# Fitting a minibinder to a tick AMP-dependent synthetase/ligase domain

A binder at this site has to satisfy different chemistries at once. The target, an AMP-dependent synthetase/ligase domain-containing protein from Rhipicephalus, presents helices rich in aromatic and aliphatic side chains, a strand with backbone groups available for hydrogen bonding, and charged residues around the margins. Covering the greasy surface must not leave the polar groups without partners.

Target sequence: MDVLLFKVDGVERLTRRELFLRIQRYAAGFQQHGVSAGDRVCVHLSNSLDNVAAMYGCIFAGACLVLAKTSLTEGELRYQMEDSDSTHVLSDVQFANKVKKAAASLALKVQ

Starting binder, 81 residues: QDFNLDIFIRTFKDLIKYAIENKDSGIDLKEILKQPIIFADEDSGKSKEYDFEDFNSDDMKEIIELVEEDDEEKKKKKKKH

The starting design lays its first helix across the target's Phe20, Tyr56 and Phe60, and pairs its first strand with the target's Leu65 and Leu67. Each trial is compared with the parent, the best design up to that point. All structures and binding outcomes here are predictions, with no measurements behind them.

## Trial 1: Q1S

With Q1S, the modelled interface improves. At the binder's N-terminus, Gln1 grazes the target's Asn47 and Thr70, while the shorter serine grazes only Asn47. Such faint contacts do not explain the gain. The edit is carried forward.

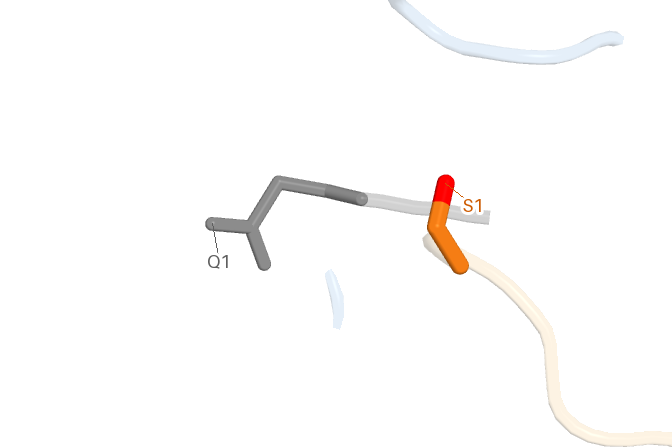
Q1S with the old binder laid onto the new pose, the old side chain gray and the new one orange; target residues, blue in these close-ups, are too distant to appear. Dashes in these pictures mark polar contacts in a single prediction; a bond that most other predictions lack is treated as absent in the text.

## Trial 2: F12L and E49I

The pair F12L and E49I is disfavored by the calculation. In the binder's first helix, Phe12 spans the target's Tyr56, Ile59 and Phe60; leucine reaches only Tyr56, and the backbone hydrogen bond to that residue disappears. In the second strand, isoleucine cannot replace Glu49's salt bridge to the target's Arg40. Either loss could account for the result, and the parent stays.

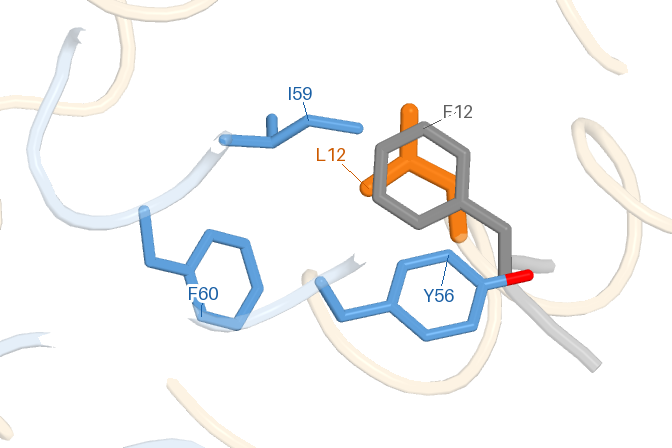
F12L beside the target's Tyr56, Ile59 and Phe60.

## Trial 3: L15V and I38V

Together, L15V and I38V come out ahead in the prediction. Although smaller than leucine, the binder's Val15 keeps the target's Ile23, Tyr56 and Phe60 as neighbors and adds Leu19. In the first strand, Val38 gives up contact with the target's Arg40 but still meets Val66 and pairs its backbone with Leu65 and Leu67. Less bulk may let helix and strand seat more comfortably, though neither edit can claim the credit alone. Both enter the parent.

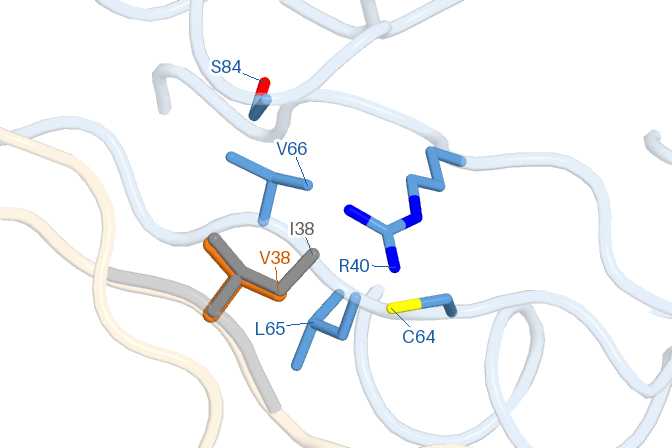
I38V among the target's Arg40, Cys64, Leu65, Val66 and Ser84.

## Trial 4: N4D, K48V and H81N

The modelled interaction gets stronger with N4D, K48V and H81N. The binder's Asp4, in the opening loop, just brushes the target's Asn47, while positions 48 and 81 have no lasting contact before or after.

The new interactions lie elsewhere. The binder's Ala40 meets the target's Gln80, and its Phe52 meets Ile59. Its Ser47 trades side-chain packing against the target's Ser84 for a hydrogen bond to that residue's backbone. The effect therefore seems indirect, perhaps a small resettling of the binder. All three edits are kept.

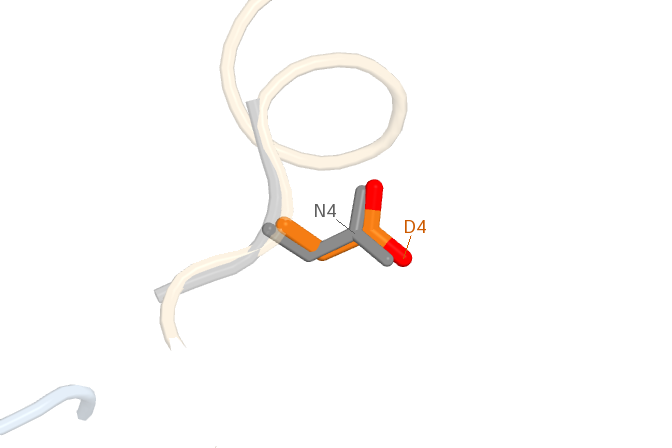
N4D, with no target residue near enough to draw.

## Trial 5: K17E, K23E and Q35I

Combining K17E, K23E and Q35I makes the modelled interface deteriorate sharply. The binder's charge reversals change little directly: residue 17 still only skims the target's Arg16, and residue 23 stays clear. In the loop before the first strand, Gln35 lies against the target's Ala63 and Cys64, whereas isoleucine meets Gly62 and Cys64. The binder's Phe12 and Leu29 also lose the target's Phe60, suggesting a disturbance beyond the loop. The parent is retained.

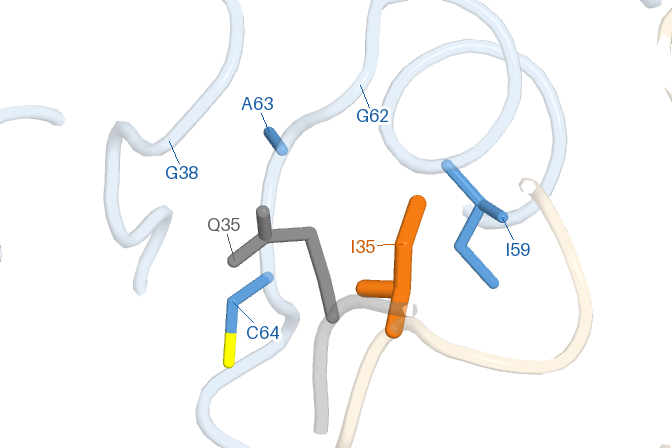
Q35I near the target's Gly38, Ile59, Gly62, Ala63 and Cys64.

## Trial 6: Q35I, F39M and S44T

A design carrying Q35I, F39M and S44T is expected to be a weaker binder. Its Ile35 again exchanges the target's Ala63 for Gly62, and its Leu29 again leaves Phe60. In the first strand, flexible Met39 covers the target's Leu67 as the phenylalanine ring did, while loop residue Thr44 loses serine's faint contact with the target's Tyr79. The shift at position 35 is a recurring suspect, but these edits are not separated, and none is kept.

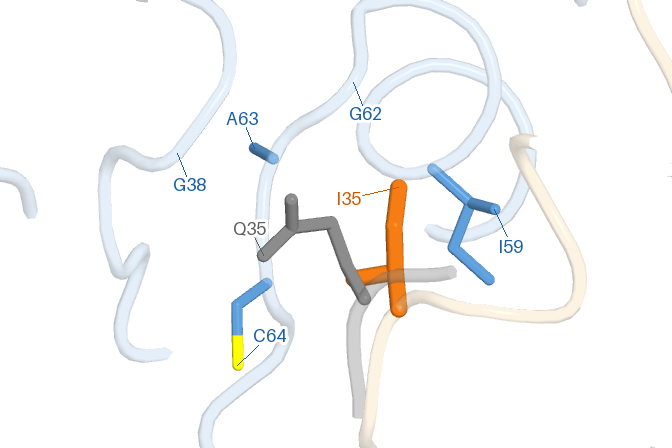
Q35I with the target's Gly38, Ile59, Gly62, Ala63 and Cys64.

## Trial 7: S47N and F52H

S47N with F52H comes out far behind in the prediction. In the binder's second strand, Ser47 hydrogen-bonds to the target's Asp83 and the backbone of Ser84. The longer asparagine keeps Asp83 but bonds to Gln80 instead of Ser84. Meanwhile, the more polar His52 abandons the target's Ile59, as does the binder's Ile32. New hydrogen bonds apparently do not compensate for what is lost, so the parent stands.

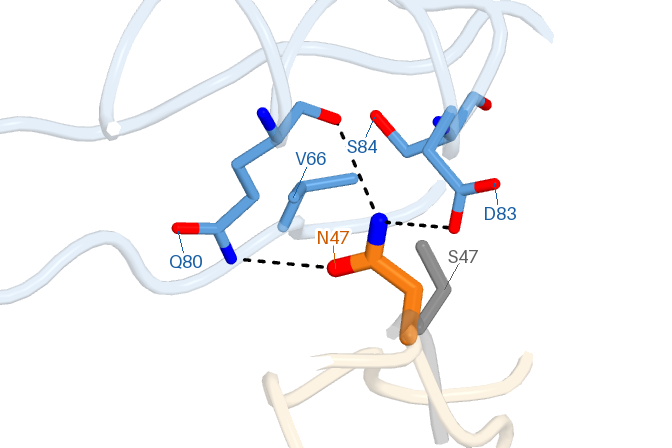
S47N beside the target's Val66, Gln80, Asp83 and Ser84.

## Trial 8: V15L, I27A and I37L

The calculation strongly disfavors V15L, I27A and I37L together. The binder's restored Leu15 adds the target's Phe20 to its neighbors. Loop residue Ala27 still touches the target's Phe60, but with much less hydrocarbon than isoleucine, and the binder's Ile16 and Leu29 lose that ring. In the first strand, Leu37 turns from the target's Leu67 to Leu65. Thinner coverage of Phe60 is one plausible cause, and all three edits are dropped.

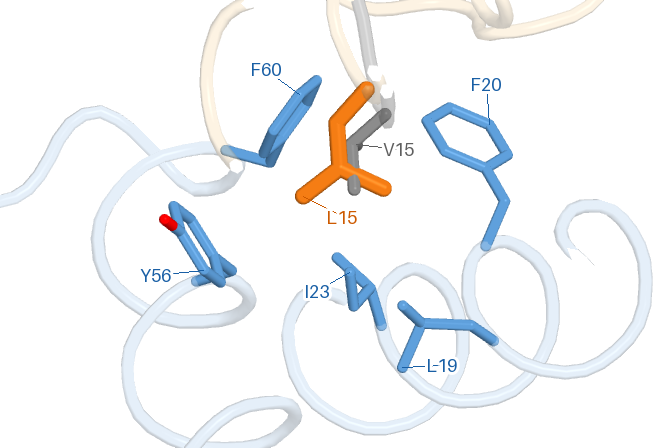
V15L among the target's Leu19, Phe20, Ile23, Tyr56 and Phe60.

## Trial 9: S25F, S47N and K75A

With S25F, S47N and K75A, the modelled interaction gets weaker. In a binder loop, Ser25 hardly reaches the target's Phe20, whereas phenylalanine rests against Phe20, Gln24 and Phe60. The binder's Asn47 again swaps the bond to the target's Ser84 for bonds to Gln80, and its Ala40 loses Gln80. Position 75, in the third helix, stays outside the interface. Added aromatic contact is not enough to carry this combination, and the parent remains.

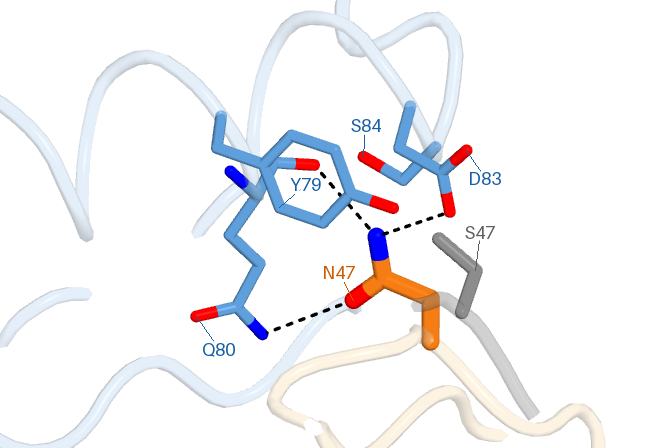
S47N with the target's Tyr79, Gln80, Asp83 and Ser84.

## Trial 10: I37V, A40V and G45I

I37V, A40V and G45I yield a design expected to bind more weakly. All sit in the binder's strands. Shortening Ile37 leaves only glancing contact with the target's Leu65 and Leu67. Val40 adds the target's Ala68 alongside Gln80, and Ile45 leans on Glu76 and Tyr79, where glycine only grazed Tyr79. The binder's Ser47, however, loses its bond to the target's Ser84 backbone. The new bulk may displace the strands, and the edits are discarded.

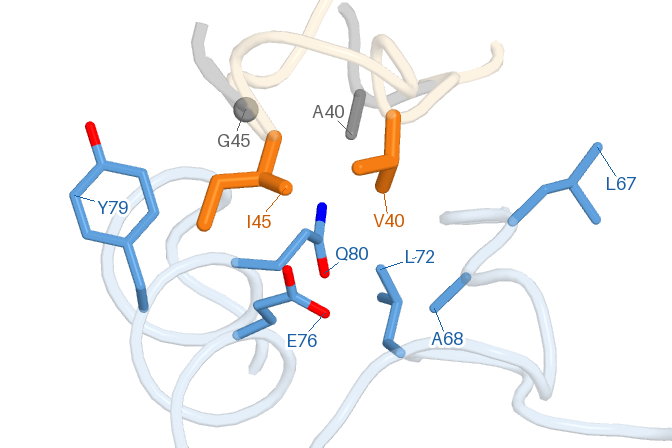
A40V and G45I near the target's Leu67, Ala68, Leu72, Glu76, Tyr79 and Gln80.

## Trial 11: F3R, P36E and I37G

F3R, P36E and I37G put the design far behind in the prediction. The model cannot place this binder reliably, so its contacts cannot be read. In the parent, Phe3 and Ile37 cover the target's Leu67, and Pro36 rests on its Cys64. Introducing charges and a flexible glycine plausibly removes both nonpolar coverage and the stiffness leading into the first strand. The parent is unchanged.

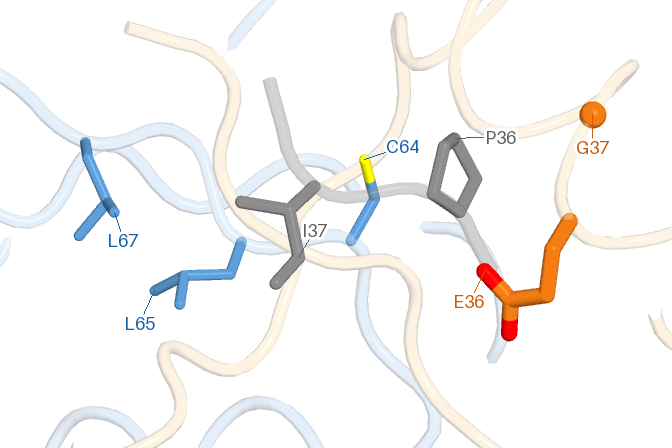
P36E and I37G, with the variant laid onto the earlier design's pose, beside the target's Cys64, Leu65 and Leu67.

## Trial 12: S25F and S47N

The modelled interface deteriorates with S25F and S47N. The binder's Phe25 meets the target's Phe20 and Gln24, while its Asn47 again bonds to Gln80 and Asp83 at the expense of Ser84. K75A is thus not needed for the setback seen in trial 9, though the shares of these two edits remain unresolved. Neither is adopted.

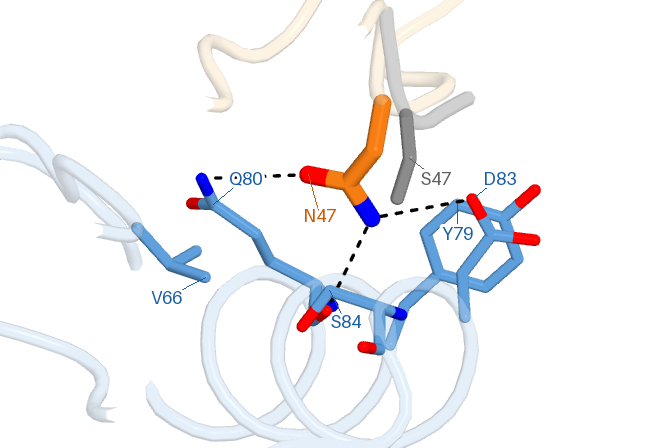
S47N among the target's Val66, Tyr79, Gln80, Asp83 and Ser84.

## Trial 13: T11A, K17E and F39M

T11A, K17E and F39M are disfavored as a set. In the binder's first helix, Ala11 still touches the target's Tyr56, and Glu17, like lysine, merely skims Arg16. Strand residue Met39 stays on the target's Leu67. Alanine and methionine may cover their partners less well, but the unchanged contacts offer no clear explanation. The parent is kept.

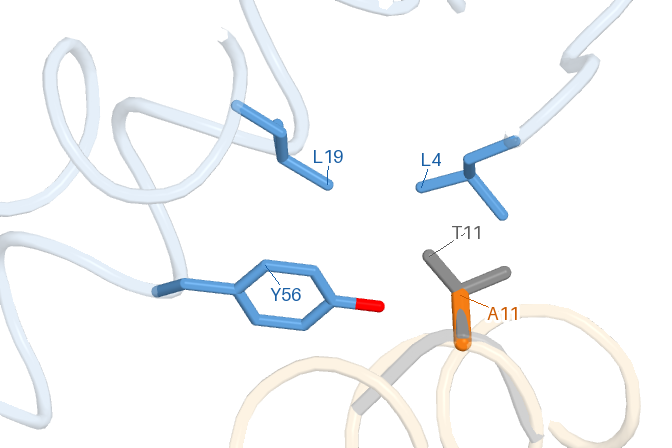
T11A near the target's Leu4, Leu19 and Tyr56.

## Trial 14: F12L and Q35I

Pairing F12L with Q35I gives a much weaker modelled interaction. The binder's Leu12 holds the target's Tyr56, this time including the hydrogen bond, but again misses Ile59 and Phe60. Its Ile35 shifts toward the target's Gly62, its Pro36 leaves Cys64, and its Ile16 and Leu29 leave Phe60. Both the aromatic patch and the approach to the strand appear loosened, and the pair is rejected.

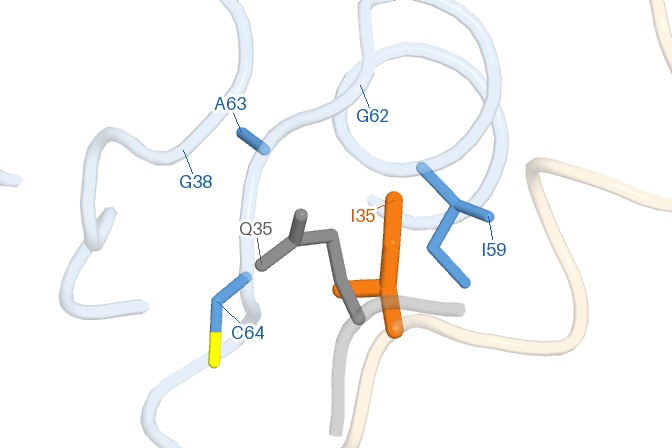
Q35I alongside the target's Gly38, Ile59, Gly62, Ala63 and Cys64.

## Trial 15: Q35I and S47N

With Q35I and S47N, the design is expected to be a far weaker binder. Both repeat their earlier behavior: the binder's Ile35 moves from the target's Ala63 to Gly62, and its Asn47 bonds to Gln80 in place of Ser84. The binder's Leu29, Pro36 and Phe52 lose the target's Phe60, Cys64 and Ile59, respectively. The parent stays.

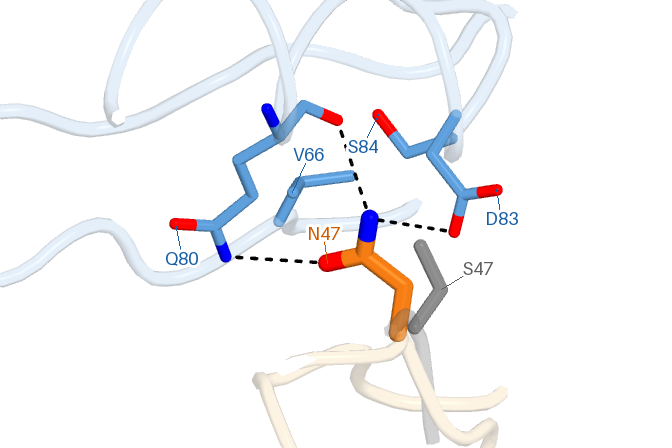
S47N next to the target's Val66, Gln80, Asp83 and Ser84.

## Trial 16: Q35I

On its own, Q35I is strongly disfavored by the calculation. Isoleucine makes the same move toward the target's Gly62, and the binder's Leu29, Pro36 and Phe52 lose the same partners as in trial 15. Fresh contacts, such as the binder's Phe3 with the target's Met55, do not make up for this.

This edit is therefore sufficient for a large predicted loss. Glutamine is slender and polar-tipped, while isoleucine branches beside the backbone and may fit poorly against this target loop, shifting its neighbors. The parent keeps Gln35.

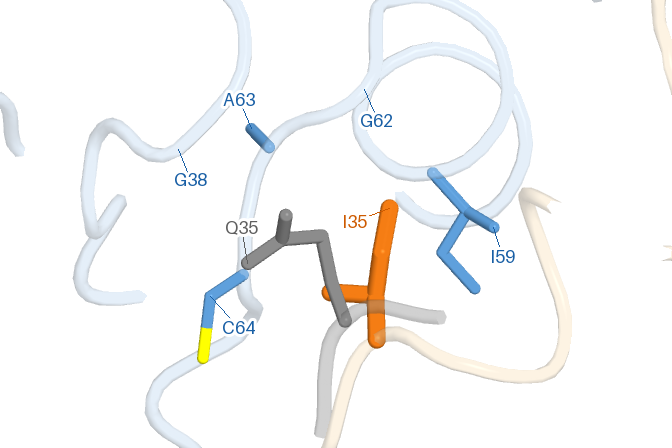
Q35I shown with the target's Gly38, Ile59, Gly62, Ala63 and Cys64.

## Trial 17: F12Y

The single edit F12Y makes the modelled interface deteriorate greatly. The binder's Tyr12 keeps the target's Tyr56 and Phe60 but loses Ile59, and the binder's Phe8, Val15 and Leu29 lose the target's Val52, Leu19 and Phe60, respectively. The added hydroxyl probably finds neither room nor a partner in this nonpolar patch. Since leucine also misses Ile59, the position seems to need phenylalanine's particular shape, and Phe12 stays.

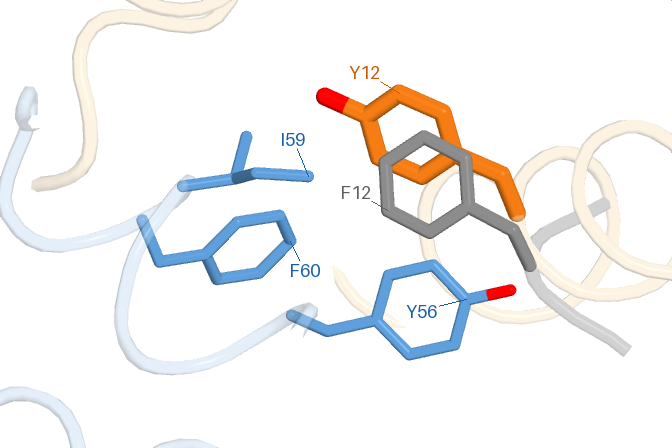
F12Y beside the target's Tyr56, Ile59 and Phe60.

## Trial 18: D14Y, Q35I and N56V

D14Y, Q35I and N56V come out far behind the parent in the prediction. In the binder's first helix, Tyr14 lies against the target's Arg16, which aspartate only grazed, while loop residue Val56, like asparagine, stays clear of the target. The binder's Ile35 shifts as before, and its Phe12 loses both the target's Phe60 and the hydrogen bond to Tyr56. Q35I could explain this result alone, so it says little about the other edits. None is kept.

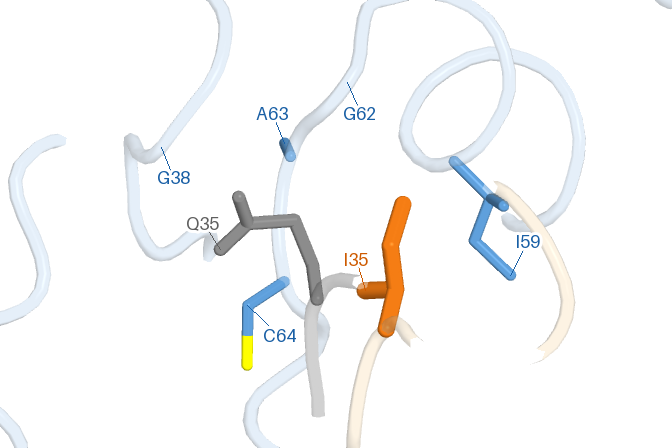
Q35I close to the target's Gly38, Ile59, Gly62, Ala63 and Cys64.

## The resulting design

The best design is the one from trial 4, carrying Q1S, N4D, L15V, I38V, K48V and H81N. It is predicted to be a much stronger binder than the start, with a confidently modelled interface.

Final sequence: SDFDLDIFIRTFKDVIKYAIENKDSGIDLKEILKQPIVFADEDSGKSVEYDFEDFNSDDMKEIIELVEEDDEEKKKKKKKN

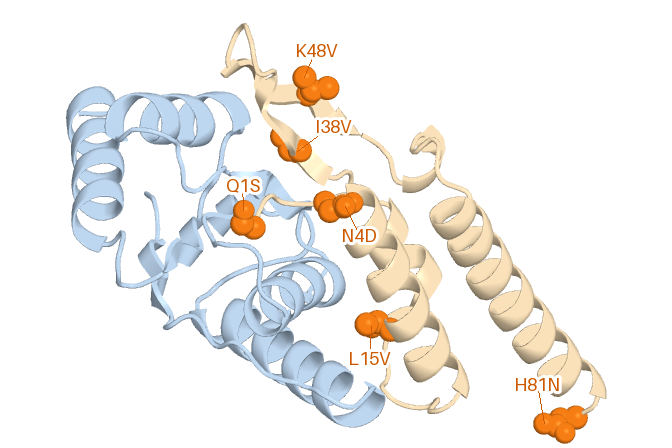
The whole final complex, with the target pale blue, the binder pale orange and the side chains that differ from the start as orange spheres.

## What this target wants from a binder

The predictions favor close-fitting nonpolar coverage of the target's Tyr56, Ile59 and Phe60. On the binder, this means phenylalanine at position 12, supported by Phe8, Ile16, Ile27, Leu29, Ile32 and Phe52. Valines at 15 and 38 are favored as a pair.

Along the target's strand, the favored binder has Gln35 and Pro36 against Cys64, backbone pairing through Val38, and Phe3, Ile37 and Phe39 over Leu67. At the polar margin, its small Ser47 bonds to the target's Asp83 and Ser84, while its Glu21, Glu42 and Glu49 form salt bridges with the target's Arg16, Lys69 and Arg40. Most of these roles are read from the models rather than from isolated edits.

The calculations argue most clearly against isoleucine at binder position 35 and tyrosine at 12. Leucine at 12, asparagine at 47 and charged or glycine replacements around the target's strand are disfavored only in combinations, so those warnings are less certain. Throughout, extra contacts made by a larger side chain are a poor guide to predicted binding, because neighboring residues may lose theirs.